# Mutating an antibody against the Mical CH domain

Mical is a *Drosophila melanogaster* monooxygenase that oxidizes actin filaments. The target here was its calponin-homology (CH) domain, at a site where helices and loops place charged side chains beside several leucines.

Target sequence: LPQGATLLRWISAQLHSYQFIPELKEASDVFRNGRVLCALINRYRPDLIDYAATKDMSPVECNELSFAVLERELHIDRVMSAKQSLDLTELESRIWLNYLDQICDLFR

Starting antibody Fv: VH: EVQLVQSGAEVKKPGASVKVSCKASGYIFRNHAIHWVRQAPGQGLEWIGGIVIIRDKPIYRRKFQGRVTMTADTSTSTVYMELSSLRSEDTAVYYCARRRLASFNYWGQGTLVTVSS VL: DVQVTQSPSSLSASVGDRVTITCRSSQSLLSSDGKNLLSWYLHKPGKAPQLLIYEGSRRASGVPDRFSGSGSGTDFTLTISSLQPEDFATYYCMQYLNKRDTFGQGTKVEIK

The predicted pose of the binder on its target:
Amino acid sequence: LPQGATLLRWISAQLHSYQFIPELKEASDVFRNGRVLCALINRYRPDLIDYAATKDMSPVECNELSFAVLERELHIDRVMSAKQSLDLTELESRIWLNYLDQICDLFR
Amino acid sequence: EVQLVQSGAEVKKPGASVKVSCKASGYIFRNHAIHWVRQAPGQGLEWIGGIVIIRDKPIYRRKFQGRVTMTADTSTSTVYMELSSLRSEDTAVYYCARRRLASFNYWGQGTLVTVSS
Amino acid sequence: DVQVTQSPSSLSASVGDRVTITCRSSQSLLSSDGKNLLSWYLHKPGKAPQLLIYEGSRRASGVPDRFSGSGSGTDFTLTISSLQPEDFATYYCMQYLNKRDTFGQGTKVEIK
């Protein structure tokens, strides 16, 4: 199985009713359009991120928002810039896997 | 409606410890951190620390590191703040507050802790 | 720790006056997501503090329109456009950069 396949399937299941969520086949799909983490946070904490407002935001802006909210409100430390999240080849997979695992653990 | 209800006033001697409770209701308890802020007589507000309940992870102001412990009991929706090695300057009203959007939108009624010989 | 300093320490004003309180931070409070990490509180003796403004300029629920927050980065202002009798209180700014909060020393607003 691909790395993080269990995490990706869980995230997909949580977001089944959300619009503009891509099929999550690999980790880069979580970050590519910036809306996946925003949706996940909105699903469990609608007071922290307004998902509808992300329609007007770029992927970098969305990921910057979600990373800032996760750190400031939910105390999950940043491991990458929003720009780096759009090209994970610069980052060891254990780093972004651990980051995603921490996020999912908040809501599981 | 959101409510934070604190335990009653305490009188302590120097060197003792105090444990103040803060019971939350009206929202999903694990979703919001609870922080503690105090005000000594004639002084301003002073942030003590907080606990991120869903992470069970406290963060303390450096001057209280080593003397303060914050814990949460999810079964009773209650946060506790214990302050040890009490001094007369710890006499204050202690407030718990719910954190949302990195601000404190609901507060407990306050608990007077008096430290005197 | 990030420090915030309020000005003035106290002021006297009449009902209907425009009141301005400033808060200066030792570091920029503008975060990477574009939000100013500063809030304003009102505190009356015997009562719990009350949130007025968060994110530098956003009014909290139930707070009257006469309260407004402005500024960015290191310099912030709370304005009460027309002071009411119930606004006699001490006002605090609070920074929340870096997870460890700091309150200003307070500004006492007294009614003449």
């Amino acid at each position: 199985l691909p790395q993080g396949a269990t995490l990706l399937r869980w995230i997909s299941a949580q977001l089944h009713s959300y619009q503009f969520i891509p099929e999550l086949k690999e980790a880069s799909d979580v970050f590519r359009n910036g809306r996946v983490l925003c949706a996940l946070i909105n699903r469990y904490r609608p007071d922290l991120i307004d998902y509808a407002a992300t329609k007007d935001m770029s992927p970098v802006e969305c990921n910057e928002l979600s990373f800032a909210v996760l750190e400031r409100e939910l105390h999950i430390d940043r491991v990458m810039s929003a720009k780096q999240s759009l090209d994970l080849t610069e980052l060891e997979s254990r780093i972004w896997l651990n980051y995603l695992d921490q996020i999912c653990d908040l809501f599981r | 409606e959101v409510q934070l209800v604190q335990s009653g006033a305490e009188v302590k001697k120097p060197g003792a410890s105090v444990k103040v409770s803060c019971k939350a209701s009206g929202y999903i308890f694990r979703n919001h951190a609870i922080h503690w802020v105090r005000q000594a007589p004639g002084q301003g507000l002073e942030w003590i620390g907080g606990i991120v309940i869903i992470r069970d992870k406290p963060i303390y102001r450096r001057k209280f590191q080593g003397r303060v412990t914050m814990t949460a009991d999810t079964s009773t929706s209650t946060v506790y703040m214990e302050l040890s090695s009490l001094r007369s300057e710890d006499t204050a009203v202690y407030y718990c507050a719910r954190r949302r959007l990195a601000s404190f939108n609901y507060w407990g009624q306050g608990t007077l802790v008096t430290v005197s010989s | 720790d990030v420090q915030v300093t309020q000005s003035p320490s106290s002021l006297s004003a009449s009902v209907g006056d425009r009141v301005t309180i400033t808060c200066r931070s030792s570091q920029s409070l503008l975060s990477s997501d574009g939000k100013n990490l500063l809030s304003w509180y009102l505190h009356k003796p015997g009562k719990a503090p009350q949130l007025l403004i968060y994110e530098g300029s956003r009014r909290a629920s139930g707070v009257p329109d006469r309260f407004s927050g402005s500024g960015s980065g290191t310099d912030f202002t709370l304005t009460i456009s027309s002071l009411q009798p119930e606004d006699f209180a001490t006002y605090y700014c609070m920074q929340y950069l870096n997870k460890r909060d700091t309150f200003g020393q307070g500004t006492k607003v007294e009614i003449k």

Antibody residues are marked HC (heavy chain) or LC (light chain), and unmarked residues belong to the target. Numbering runs sequentially along each chain.

At the start, the HC loops reached R45, D47, E73, H75 and L106, while the LC loops met E64, A68, R72, D77 and R78. Each mutant was compared with the parent sequence, meaning the best design up to that point. Structures and binding changes alike were computed rather than measured, reflecting how a prediction model built and rated each interface.

## 1. HC L101I

HC L101I reduced predicted binding. The leucine, in CDR-H3, had hydrogen-bonded to E73 through its backbone, and the mutant could not be placed reliably. Isoleucine branches closer to the main chain, which may have made that backbone geometry harder to hold.

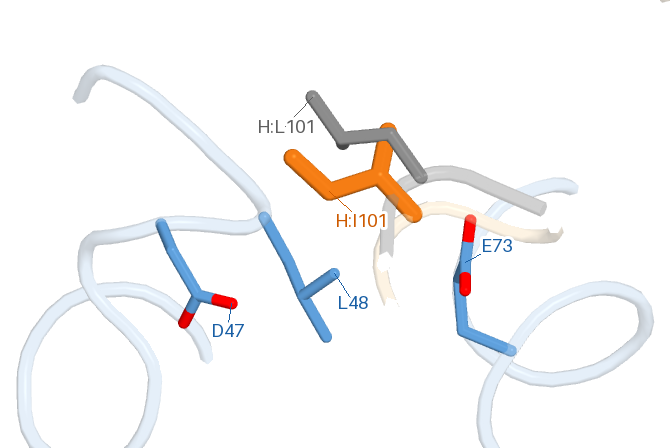
HC L101I beside D47, L48 and E73, with the old side chain gray, the new one orange and target residues blue. These views use one predicted model apiece and draw its polar contacts as dashes; the text counts only contacts that most of the models share.

## 2. HC R100S + LC L37D

Predicted binding was sharply reduced by HC R100S + LC L37D. HC R100 had formed a salt bridge with D47, and LC L37, in CDR-L1, had rested against R72. The mutant had no dependable binding geometry, and the pair alone could not show which mutation was responsible.

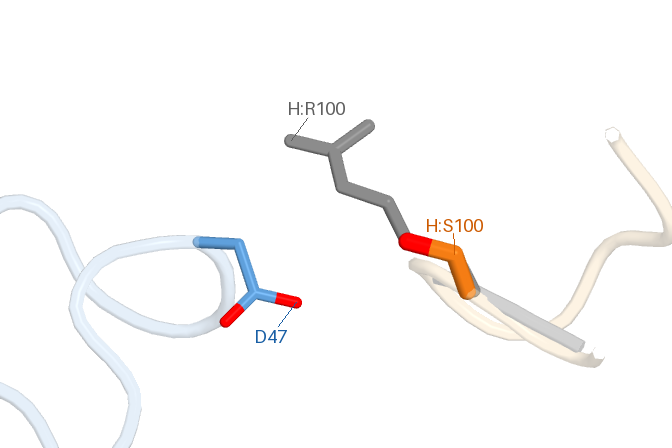
HC R100S next to target D47.

## 3. LC S31W

LC S31W greatly reduced predicted binding. This CDR-L1 serine had only grazed R72, and with tryptophan the complex became uncertain. A light contact need not mean spare room, and the bulky indole may not have fitted between loop and helix.

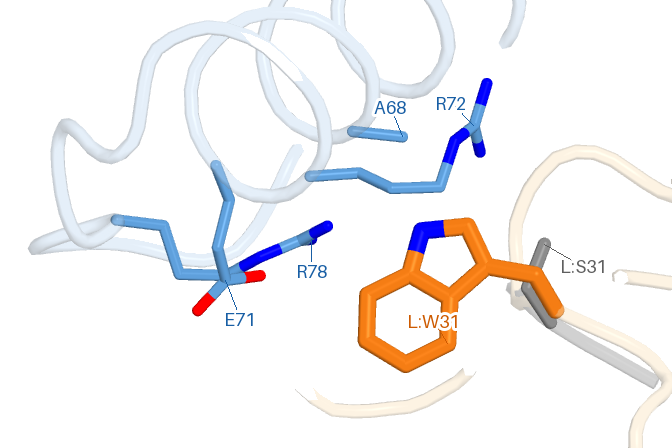
LC S31W with target A68, E71, R72 and R78.

## 4. HC N31W

With HC N31W, predicted binding was essentially unchanged. Like the asparagine, this CDR-H1 tryptophan lay against R45 and hydrogen-bonded to it through the backbone, and it also reached Y44. Contacts shifted elsewhere too, with losses that included HC R55 against L106 and HC I59 against H75. Gains and losses may have cancelled, and the asparagine stayed.

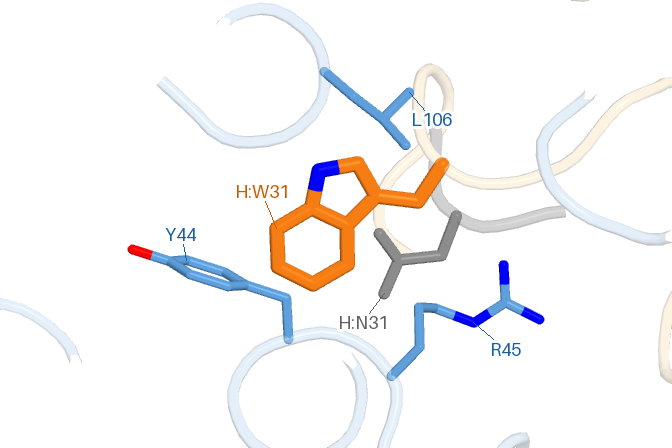
HC N31W near target Y44, R45 and L106.

## 5. LC S32N

LC S32N left predicted binding about the same. The CDR-L1 serine had hydrogen-bonded to E64 and R78, whereas asparagine kept only the E64 interaction. That suggested the R78 bond was dispensable. The starting design remained the parent sequence.

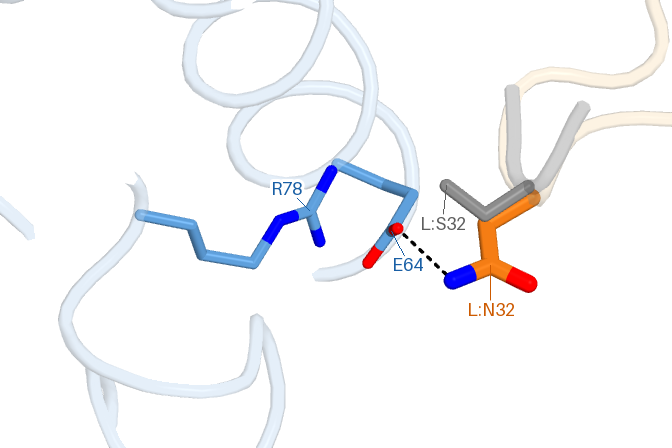
LC S32N with target E64 and R78.

## 6. HC R99Q + HC R100V

HC R99Q + HC R100V greatly improved predicted binding. In CDR-H3, HC R99 had made no consistent target contact, but glutamine hydrogen-bonded to E73 and the backbone of R72. The neighboring valine gave up the D47 salt bridge and only brushed D47 and E73. Elsewhere, HC V52 reached L74, HC K57 engaged H75, and LC K35 no longer sat close to the like-charged R72.

Removing adjacent positive charges may have let the loop settle near R72, though neither mutation was tested alone. Both entered the parent sequence.

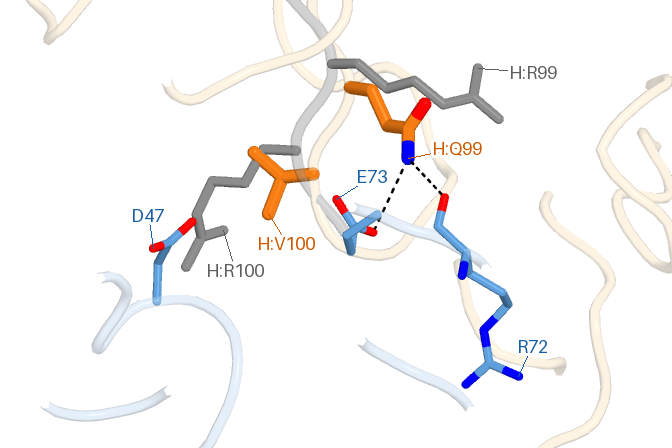
HC R99Q + HC R100V with target D47, R72 and E73.

## 7. LC L37D

On its own, LC L37D strongly reduced predicted binding. Leucine had lain against R72, and although aspartate offered an opposite charge, no reliable complex emerged. Arginine also has a hydrocarbon stem and a flat face, which leucine probably covered better. This mutation could also have contributed to the result for mutant 2.

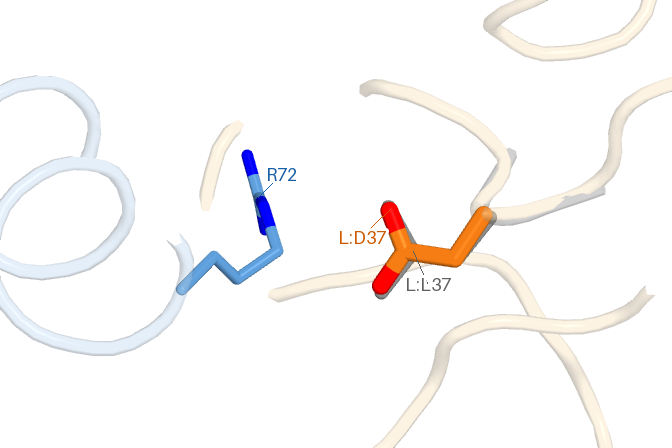
LC L37D overlaid on the earlier design's pose, beside target R72.

## 8. HC A102V

HC A102V reduced predicted binding by a wide margin. The CDR-H3 alanine had touched R72 while its backbone hydrogen-bonded to E73. The mutant's placement was uncertain, but such a close backbone approach plausibly left no space for valine's extra methyl groups.

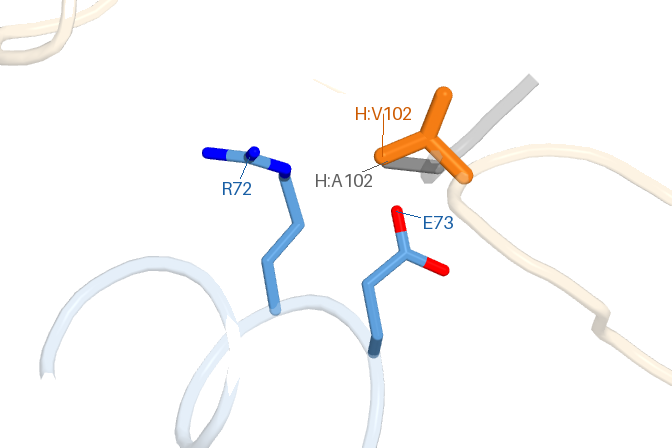
HC A102V beside target R72 and E73.

## 9. HC R55V + HC L101Y

For HC R55V + HC L101Y, predicted binding was much reduced. HC R55, in CDR-H2, had hydrogen-bonded to Q102 and the backbones of L74 and H75, and had touched L106. HC L101 had contacted L48 as well as E73. Valine's side chain cannot make those hydrogen bonds and tyrosine needs more room than leucine, so either might explain why no convincing complex was found.

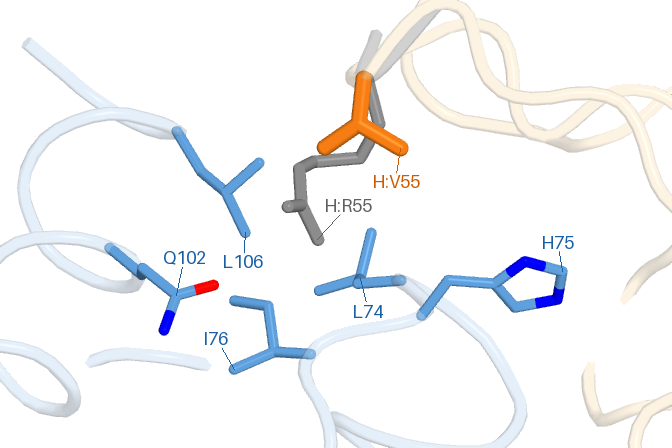
HC R55V overlaid on the earlier design's pose, with target L74, H75, I76, Q102 and L106.

## 10. LC D101A

LC D101A improved predicted binding. Neither residue at this CDR-L3 position made lasting contact with the target. Elsewhere, HC K57 lost its hold on H75 and LC S32 its bond to R78, so the contacts did not explain the gain. An indirect effect on loop shape was one possibility. The alanine was carried forward.

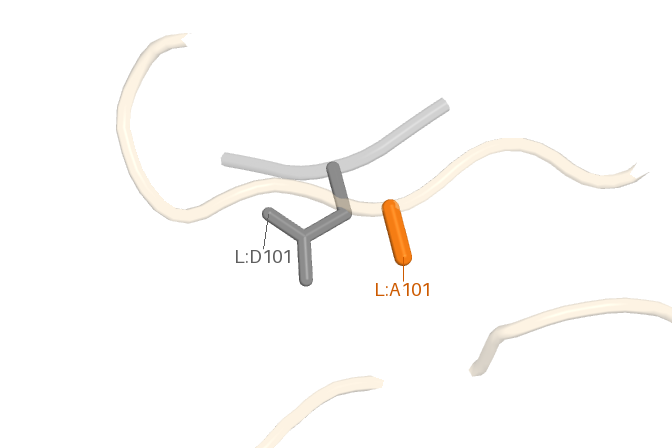
LC D101A, with no target residue close enough to be drawn.

## 11. LC D33M

Predicted binding was greatly reduced with LC D33M. The CDR-L1 aspartate had nestled against E64, L65 and A68 and formed a salt bridge with R72. Methionine is longer and uncharged, so it probably sacrificed both fit and charge pairing, although the mutant's structure was too uncertain to tell.

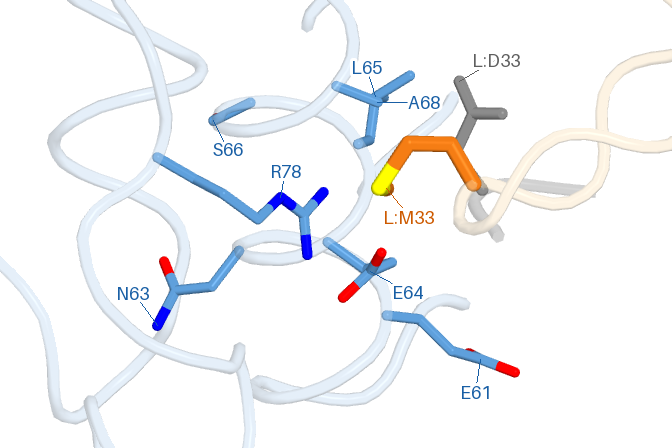
LC D33M overlaid on the earlier design's pose, among target E61, N63, E64, L65, S66, A68 and R78.

## 12. LC L37W

LC L37W sharply reduced predicted binding. Tryptophan still lay against R72, but LC S31 lost a hydrogen bond to that arginine and LC D33 lost contact with E64. The larger ring may have displaced its neighbors in CDR-L1, suggesting that size mattered here as well as hydrophobicity.

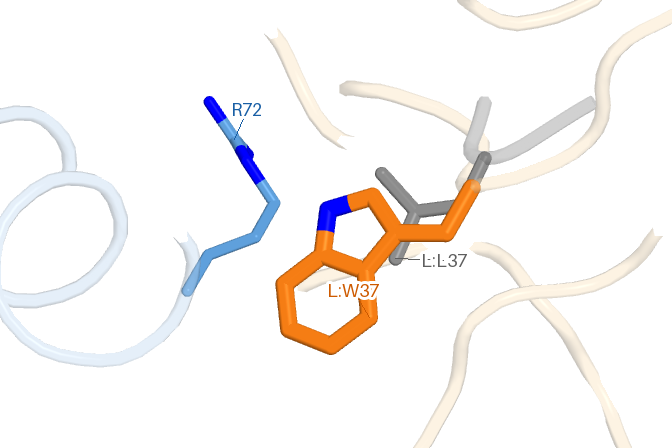
LC L37W next to target R72.

## 13. HC V100K + LC D33E

Together, HC V100K + LC D33E strongly reduced predicted binding. Lysine added a salt bridge to D47, which valine had simply touched, and glutamate kept the aspartate's contacts, including the R72 salt bridge. The only visible loss was the hydrogen bond from LC S31 to R72, which hardly explained so large a drop. Either longer side chain may have strained the fit.

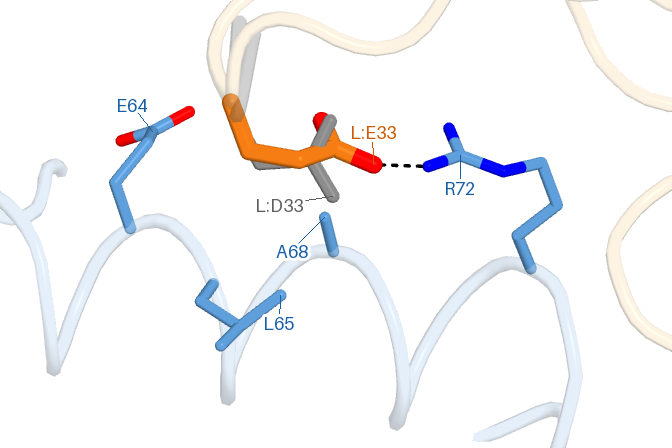
LC D33E with target E64, L65, A68 and R72.

## 14. HC R55W

With HC R55W, predicted binding was heavily reduced. The arginine had leaned on H75 and hydrogen-bonded to its backbone, while the mutant could not be positioned with confidence. As with valine earlier, the likely shortcoming was the lack of a long, flexible hydrogen-bond donor.

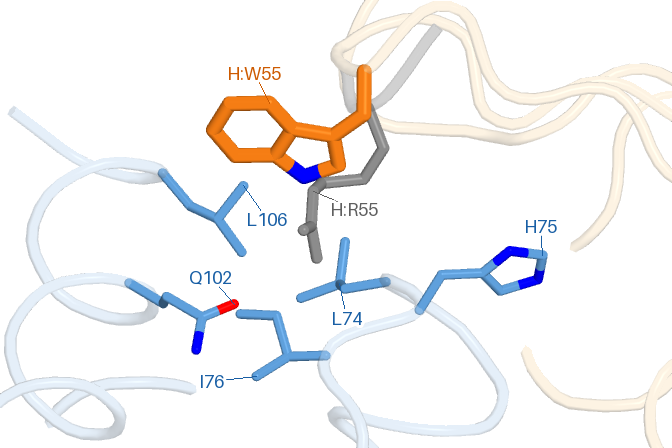
HC R55W overlaid on the earlier design's pose, with target L74, H75, I76, Q102 and L106.

## 15. HC L101G + LC L37N

HC L101G + LC L37N greatly reduced predicted binding. Glycine kept the backbone bond to E73 but lost the L48 contact, and asparagine only skimmed R72. HC Q99 and HC A102 lost their hydrogen bonds to E73, and LC K35 again sat near R72. New bonds to R78 and H75 did not compensate. One or both leucines probably helped hold the surrounding polar contacts in place.

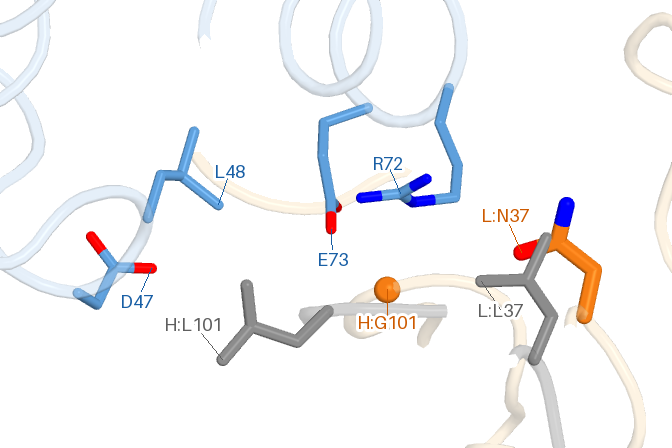
HC L101G + LC L37N with target D47, L48, R72 and E73.

## 16. HC K57E

Predicted binding was steeply reduced by HC K57E. This CDR-H2 lysine had made only glancing contact with H75 and D77, yet glutamate left the complex poorly defined. Repulsion from D77 was a plausible cause, since charges act beyond touching distance.

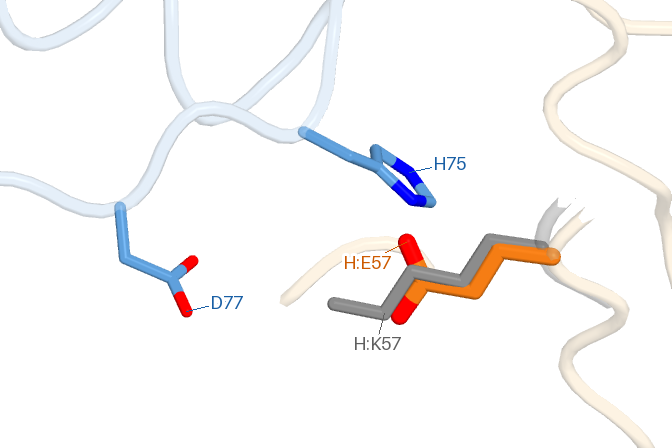
HC K57E overlaid on the earlier design's pose, near target H75 and D77.

## 17. HC H32Y

HC H32Y improved predicted binding. The CDR-H1 histidine had scarcely reached R45 and D47, whereas tyrosine lay against both and hydrogen-bonded to each. HC R30 also gained a hydrogen bond to the backbone of L106. The longer, hydroxyl-tipped side chain seemed to span a gap to this charged loop, and it was kept.

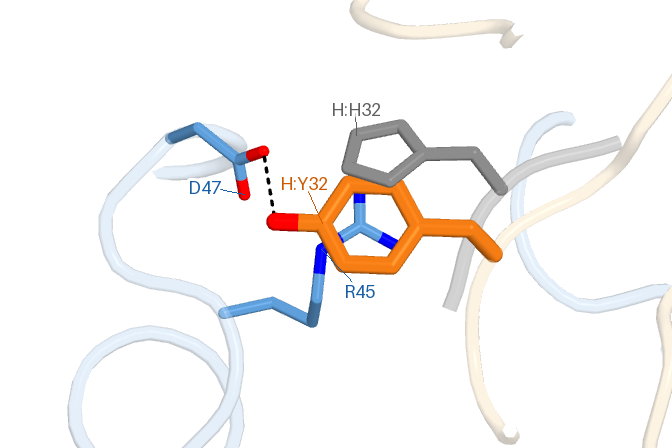
HC H32Y beside target R45 and D47.

## The best design and what the target wants

The best design carried HC H32Y + HC R99Q + HC R100V + LC D101A. Its predicted binding was greatly improved over the start, and its interface was modelled with confidence.

Final sequence: VH: EVQLVQSGAEVKKPGASVKVSCKASGYIFRNYAIHWVRQAPGQGLEWIGGIVIIRDKPIYRRKFQGRVTMTADTSTSTVYMELSSLRSEDTAVYYCARQVLASFNYWGQGTLVTVSS VL: DVQVTQSPSSLSASVGDRVTITCRSSQSLLSSDGKNLLSWYLHKPGKAPQLLIYEGSRRASGVPDRFSGSGSGTDFTLTISSLQPEDFATYYCMQYLNKRATFGQGTKVEIK

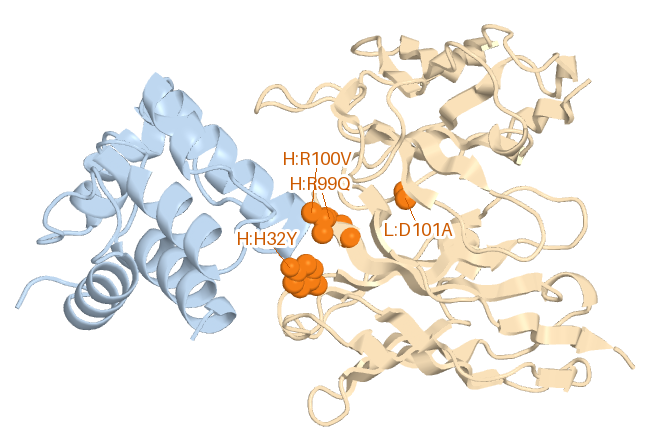
The whole final complex, with the target pale blue, the antibody pale orange and side chains that differ from the start as orange spheres.

The predictions favored a close fit around R72 and E73. In CDR-H3, that meant neutral, hydrogen-bonding HC Q99 paired with compact HC V100, followed by leucine at HC 101 and a small alanine at HC 102. In CDR-L1, it meant a small serine at LC 31, a short acid at LC 33 and a medium-sized hydrophobic leucine at LC 37.

Around that center, they favored tyrosine at HC 32 to reach R45 and D47, arginine at HC 55 for the H75 backbone, and lysine over glutamate at HC 57 near D77. Away from the target, alanine was preferred to aspartate at LC 101. HC 31 and LC 32 each tolerated the one replacement tried.

The changes to avoid, by these predictions, were extra bulk around R72, replacement of the leucines at HC 101 and LC 37, and negative charge beside D77. Salt bridges alone were a poor guide: the mutant that gave one up at D47 had much better predicted binding, and the one that restored it had much worse, though each also carried a second mutation.